Nanobody variants against the CUB domain of a chicken astacin-like metalloendopeptidase

The site poses a problem of mixed chemistry. On the CUB domain of this astacin-like metalloendopeptidase from Gallus gallus, strands present aliphatic side chains alongside small hydroxyl groups, an arginine and an aspartate, while a neighbouring loop offers glycine, serines, a lysine and a tyrosine. A binder has to cover nonpolar surface and also make up for the water it strips from any polar group.

The target sequence is: CSTIIDAAFGSLKSANYPRNYSDNTNCVWLIRTRSRKISLHFRAFELRTTRGCQGDYVKVYDGSSKYSTVLMDKTCGSQIPTDVVSSSNLMLIEFVTDGADTASGFQATFTSA

The starting binder is a nanobody (VHH) of 118 residues: EVQLVESGGGLVQPGGSLRLSCAASGFTLGDYAMSWVRQAPGKGLEWIGRIYVVGILDYNPSLKSLVTISRDNSKNTLYLQMNSLRAEDTATYYCARNYNDSPEMEYWGQGTTVTVSS

Structures and binding effects alike are computed with a model, not measured. Numbering is sequential along each chain and follows no antibody scheme. Each round makes a mutation in the template, meaning the best design so far, and ranks the variant against it.

Round 1 is V54L, in CDR2, and the variant shows a predicted loss of affinity. In the template, V54 rests against target V28, K66 and L92, where the strands meet the loop. The leucine variant has no reliably modelled pose, so its contacts are unknown. Leucine is also nonpolar but is longer and branches farther from the backbone, which suggests a problem of fit. The template keeps V54.

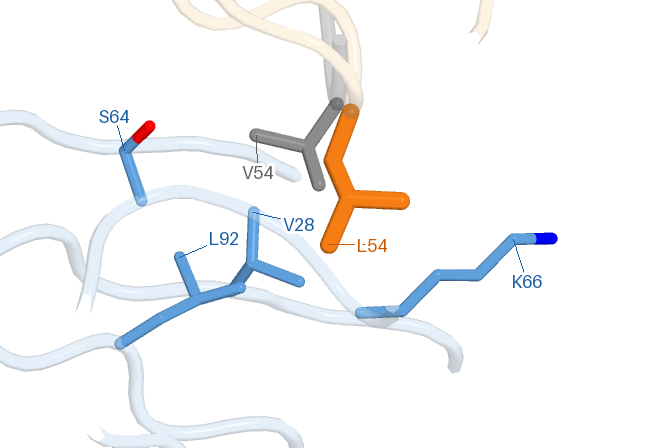
V54L with target V28, S64, K66 and L92, showing the old side chain in gray, the new one in orange and target residues in blue. The close-ups each come from a single predicted structure, whose polar contacts are dashed; the description keeps to bonds found in a majority of the models.

Round 2 evaluates I56S, in CDR2, and the computed call on binding is strongly unfavorable. Binder I56 lies across the strands, touching target S2, I4, V28 and L30. With serine, the model cannot place the binder with any certainty. A small hydroxyl side chain probably leaves uncovered much of the aliphatic surface that isoleucine shields from water. I56 stays.

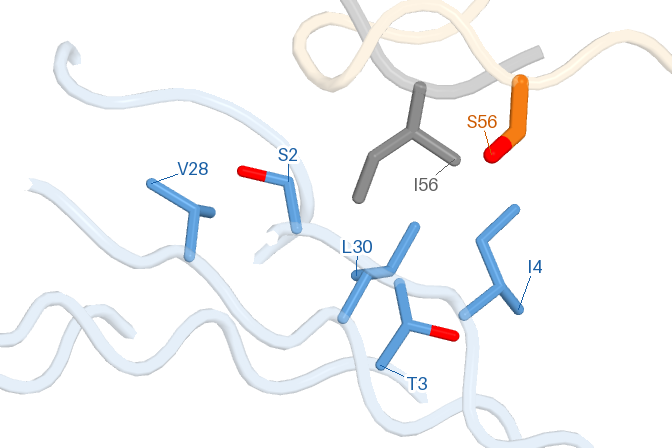
I56S with target S2, T3, I4, V28 and L30.

Round 3 makes V54Q, which is predicted to be highly detrimental to binding. The valine's contacts with target V28, K66 and L92 give way to a complex too uncertain to read. Glutamine adds length, as leucine does, and also brings an amide into largely nonpolar surroundings, which may be why it fares worse still. The template is unchanged.

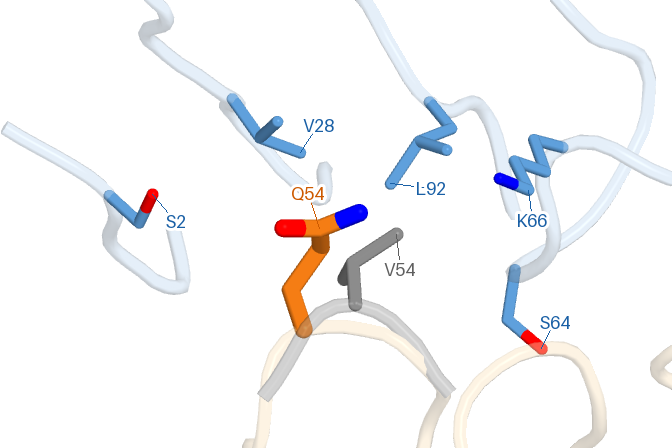
V54Q with target S2, V28, S64, K66 and L92.

Round 4 is Y52F, in CDR2, and as a result predicted affinity is gained. Binder Y52 sits against target L30 and S64 and forms a hydrogen bond to target R32. Phenylalanine keeps the contacts with L30 and S64 but has no hydroxyl for that bond. The contacts alone do not explain the gain. One possibility is that the hydroxyl costs more to dehydrate than its bond repays. Y52F enters the template.

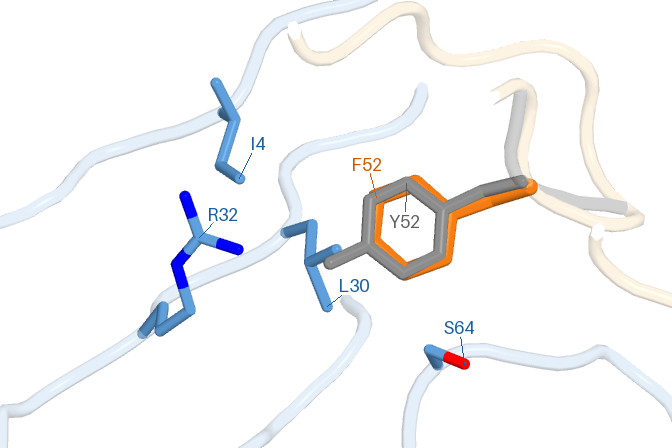
Y52F with target I4, L30, R32 and S64.

Round 5 makes D31R, in CDR1, and the predicted affinity is classed as improved. Binder D31 leans on target Y67 and hydrogen-bonds to it, and R31 does the same, so the contacts give no clear reason for the difference. Arginine's long chain and flat, positive guanidinium group generally suit an aromatic ring better than a short carboxylate does, and that may apply here. D31R is carried forward with Y52F.

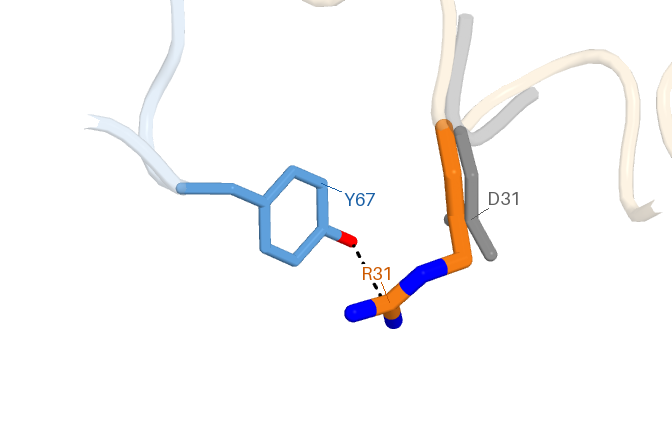
D31R with target Y67.

Round 6 is D58V, in CDR2, after which the binder is expected to show a large loss of affinity relative to the template. Binder D58 forms a salt bridge with target R32, on a strand. Valine cannot pair with a charge, and the variant has no dependable docked arrangement. Binder R50 also lies close to target R32, so the aspartate may both attract the target and offset the repulsion between these arginines. D58 is retained.

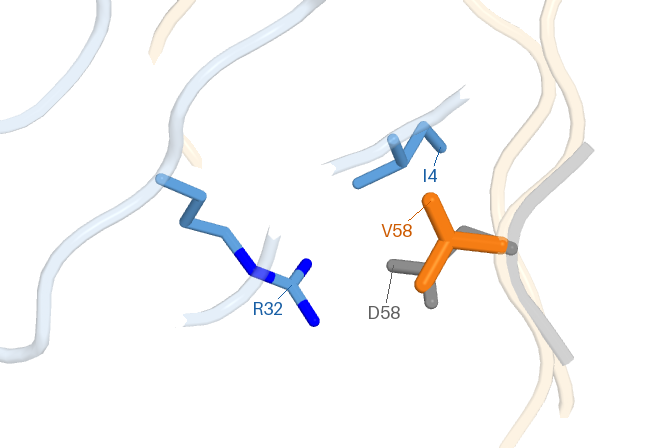
D58V with target I4 and R32.

Round 7 is A33D, in CDR1, and the variant comes out at about parity in predicted affinity. Binder A33 makes no consistent contact with the target, whereas D33 hydrogen-bonds to target S64. Elsewhere, binder D101 gains a hydrogen bond to target S68 and loses its contact with target L90. The added polar bonds may be cancelled by the lost packing and the cost of dehydrating another carboxylate. The template keeps A33.

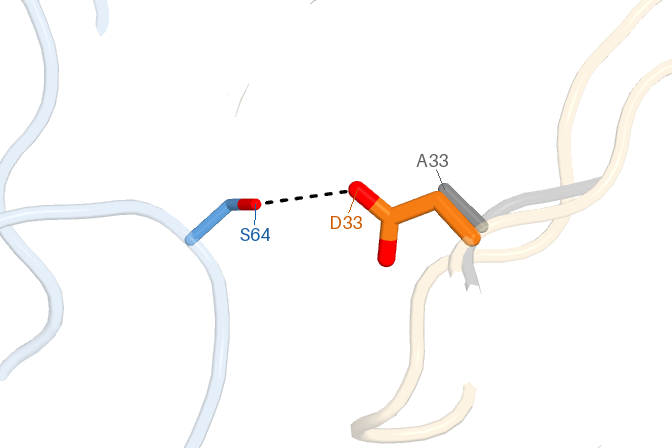
A33D with target S64.

Round 8 evaluates I56T, and the modelled effect on binding is very unfavorable. In the current template, I56 covers target S2, T3, I4 and V28. No trustworthy pose emerges with threonine. It retains isoleucine's branch at the beta carbon but is shorter and carries a hydroxyl, so branching alone appears insufficient. Together with I56S, this points to a need for nonpolar bulk over the strands. The mutation is dropped.

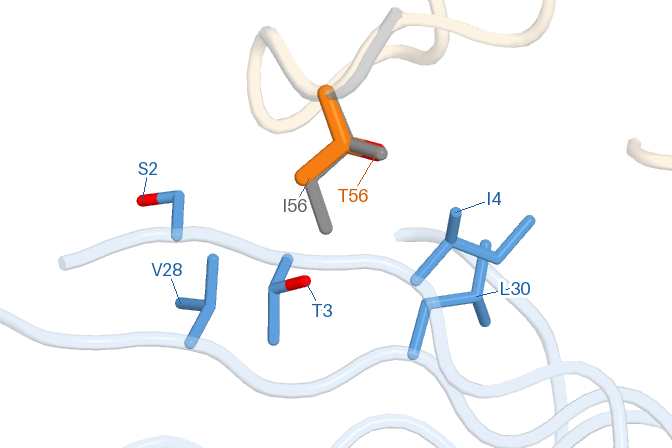
I56T, laid onto the template's pose, with target S2, T3, I4, V28 and L30.

Round 9 makes D101S, in CDR3, and for predicted binding it is severely detrimental. Binder D101 touches target G63 and L90 and hydrogen-bonds to both the backbone and the side chain of target S64. The serine variant cannot be positioned reliably. Serine can form hydrogen bonds, but it is shorter and uncharged, and it probably cannot grip the loop as the forked carboxylate does. D101 stays.

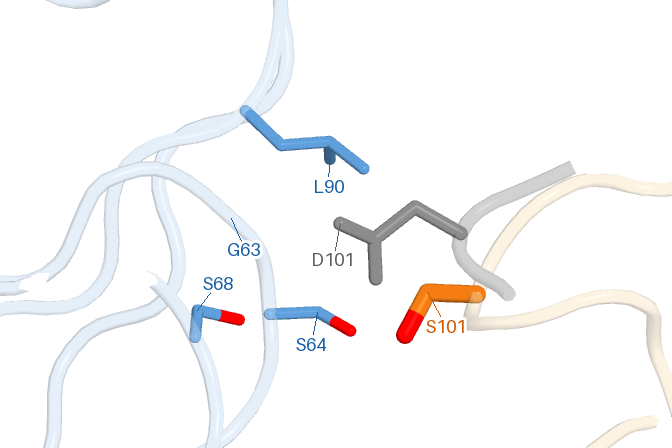
D101S, laid onto the template's pose, with target G63, S64, S68 and L90.

Round 10 is V53K, in CDR2, and as a result much predicted affinity is lost. Binder V53 lies against S65 and Y67 of the target loop, while the lysine variant gives no settled complex. Target K66 is on the same stretch, and the template now carries R31 by target Y67, so another positive charge may be unwelcome in this area. The template keeps V53.

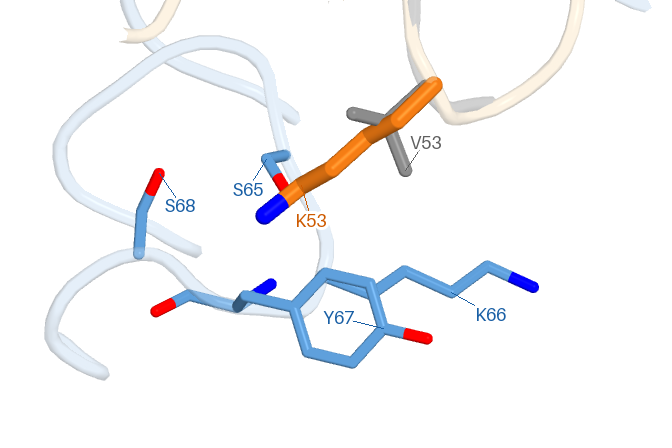
V53K, laid onto the template's pose, with target S65, K66, Y67 and S68.

Round 11 makes D58N, and the computed affinity is classed as badly compromised. Asparagine cannot reproduce the aspartate's salt bridge to target R32, and the binder's placement becomes uncertain. Because the amide keeps nearly the same size and shape and can still form hydrogen bonds, this comparison implicates the negative charge more directly than D58V does. D58 remains in the template.

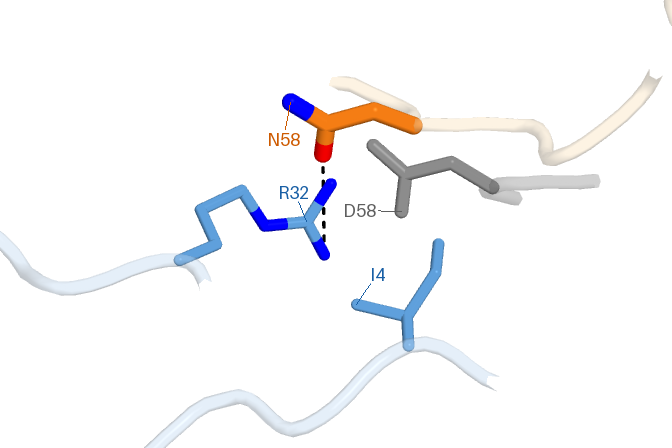
D58N with target I4 and R32.

Round 12 is V54Y, after which the binder is expected to have far less affinity than the template. Valine fits among target V28, K66 and L92, but the model finds no convincing way to dock the tyrosine variant. If leucine is already a poor fit there, a rigid phenol ring is likely to be much harder to accommodate. The mutation is not kept.

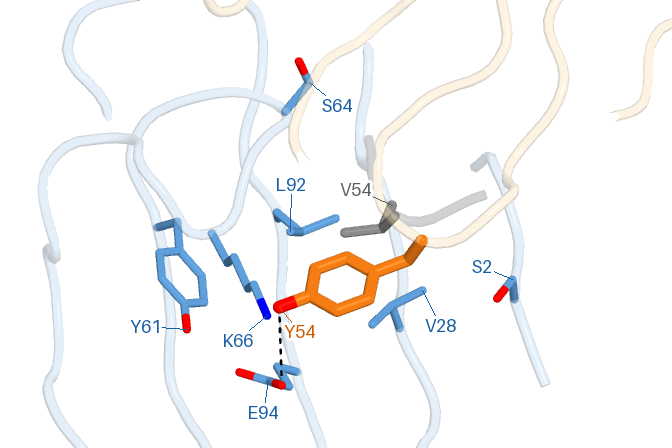
V54Y with target S2, V28, Y61, S64, K66, L92 and E94.

Round 13 is V54K, and the variant shows a large predicted loss of affinity. The valine's contacts are again target V28, K66 and L92, and those of lysine cannot be assigned for lack of a reliable pose. Lysine would bring a long, charged side chain next to nonpolar residues and the target's own K66. All the replacements tried here are larger than valine, so crowding is a plausible common cause, with polarity or charge adding to the cost. V54 stays.

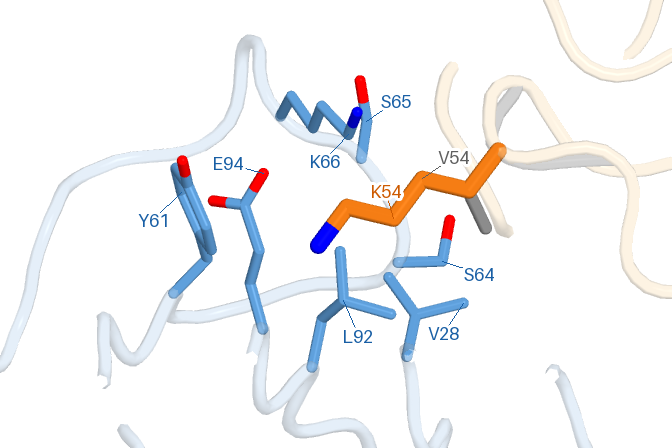
V54K, laid onto the template's pose, with target V28, Y61, S64, S65, K66, L92 and E94.

Round 14 evaluates V53Q, and the computed call on binding is favorable. Like the valine it replaces, binder Q53 rests against target S65 and Y67, and it adds hydrogen bonds to target S65 and the backbone of target K66. A neutral amide with this reach seems well matched to the loop's polar groups. Since a longer side chain can fit, the V53K result more likely reflects lysine's charged tip than length alone. V53Q joins Y52F and D31R in the template.

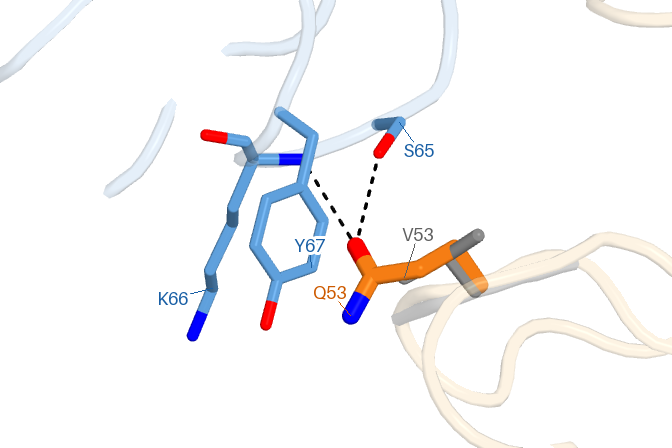
V53Q with target S65, K66 and Y67.

Round 15 makes D58A, which is predicted to be strongly detrimental to binding. In this template, D58 keeps its salt bridge with target R32 and also sits near the like charge of target D6. The alanine variant has no dependable pose. Removing the carboxylate should ease any repulsion from D6, but the pairing with R32 appears to matter much more. The template is unchanged.

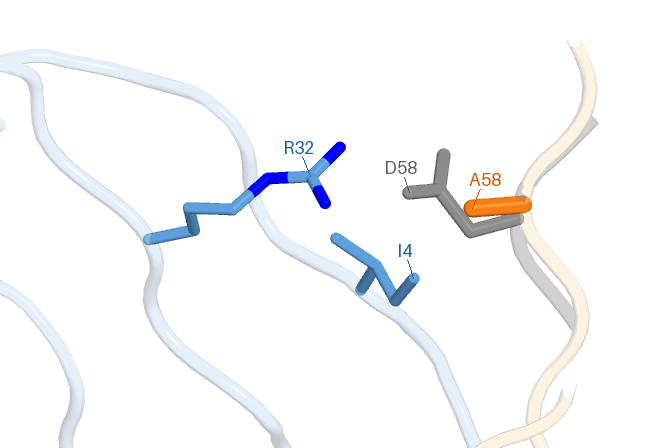
D58A with target I4 and R32.

Round 16 is F52L, and as a result predicted affinity is lost. Binder F52 lies against target L30 and S64, whereas L52 only grazes target I4 and L30. Binder D58 picks up a contact with target I4, which does not make up the difference. The broad aromatic ring seems to fill the space between strand and loop better than the smaller leucine. F52 is retained.

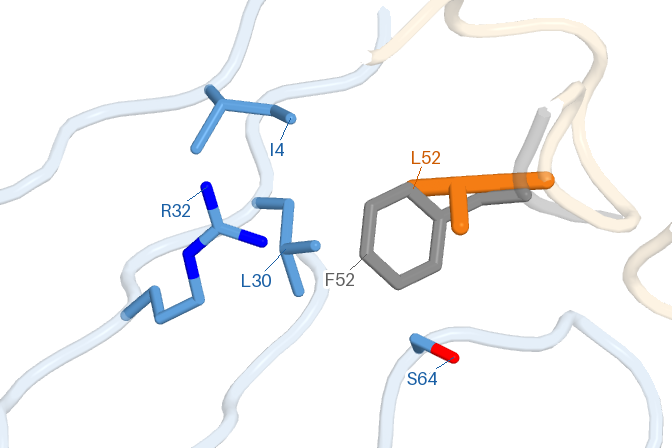
F52L with target I4, L30, R32 and S64.

Round 17 makes D58W, and the predicted affinity is classed as severely compromised. The aspartate near target D6 and paired with target R32 is replaced by a bulky, neutral indole, and the complex can no longer be modelled with confidence. Tryptophan can stack against arginine in other settings, but nothing suggests that it compensates here. Loss of the negative charge is what it shares with valine, asparagine and alanine, and is the likeliest cause. D58 stays.

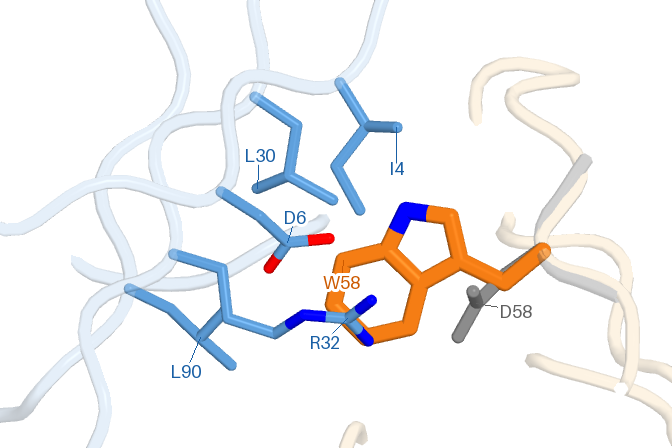
D58W, laid onto the template's pose, with target I4, D6, L30, R32 and L90.

The best design of the series carries D31R, Y52F and V53Q. It ranks far above the starting binder in predicted binding, and its interface is modelled with confidence.

Its sequence is: EVQLVESGGGLVQPGGSLRLSCAASGFTLGRYAMSWVRQAPGKGLEWIGRIFQVGILDYNPSLKSLVTISRDNSKNTLYLQMNSLRAEDTATYYCARNYNDSPEMEYWGQGTTVTVSS

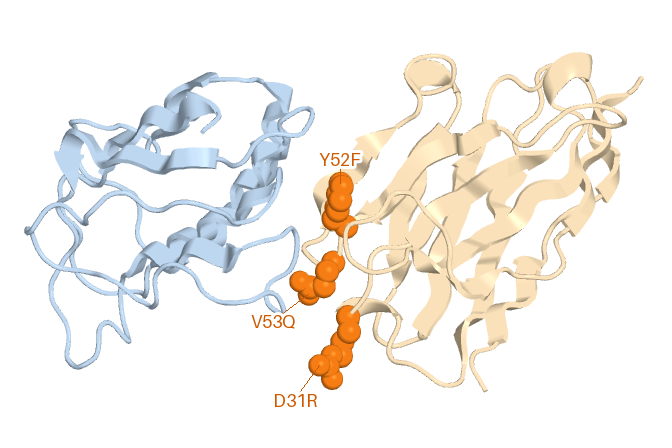
The whole final complex, with the target in pale blue, the binder in pale orange and the side chains changed by D31R, Y52F and V53Q as orange spheres.

The predictions favor an interface carried mainly by CDR2, with well-fitted nonpolar side chains over the target's strands. Binder position 56 calls for aliphatic bulk, with isoleucine covering target S2, T3, I4 and V28. Position 54 favors a compact valine against target V28, K66 and L92. Position 52 favors an aromatic ring against target L30 and S64, with phenylalanine ahead of both tyrosine and leucine.

Around this core, the predictions favor specific polar partners. Binder D58 supplies a negative charge for target R32, and binder D101 in CDR3 supplies a carboxylate for the backbone and side chain of target S64. Along the loop, a neutral amide at binder position 53 reaches target S65 and the backbone of K66. Arginine is preferred to aspartate at binder position 31, where it rests against target Y67, although their hydrogen bond is absent from the final model.

The changes to avoid, by these predictions, are neutral replacements for binder D58, shortening D101 to serine, small polar residues at 56, larger side chains at 54 and lysine at 53. Extra hydrogen bonds are not enough in themselves, since A33D adds them without a predicted gain and Y52F ranks higher despite giving one up. Polarity is favored where the target has a partner in reach and room to receive it: glutamine raises predicted affinity at binder position 53, facing the loop, and sharply lowers it at position 54, against the aliphatic side chains of the strands.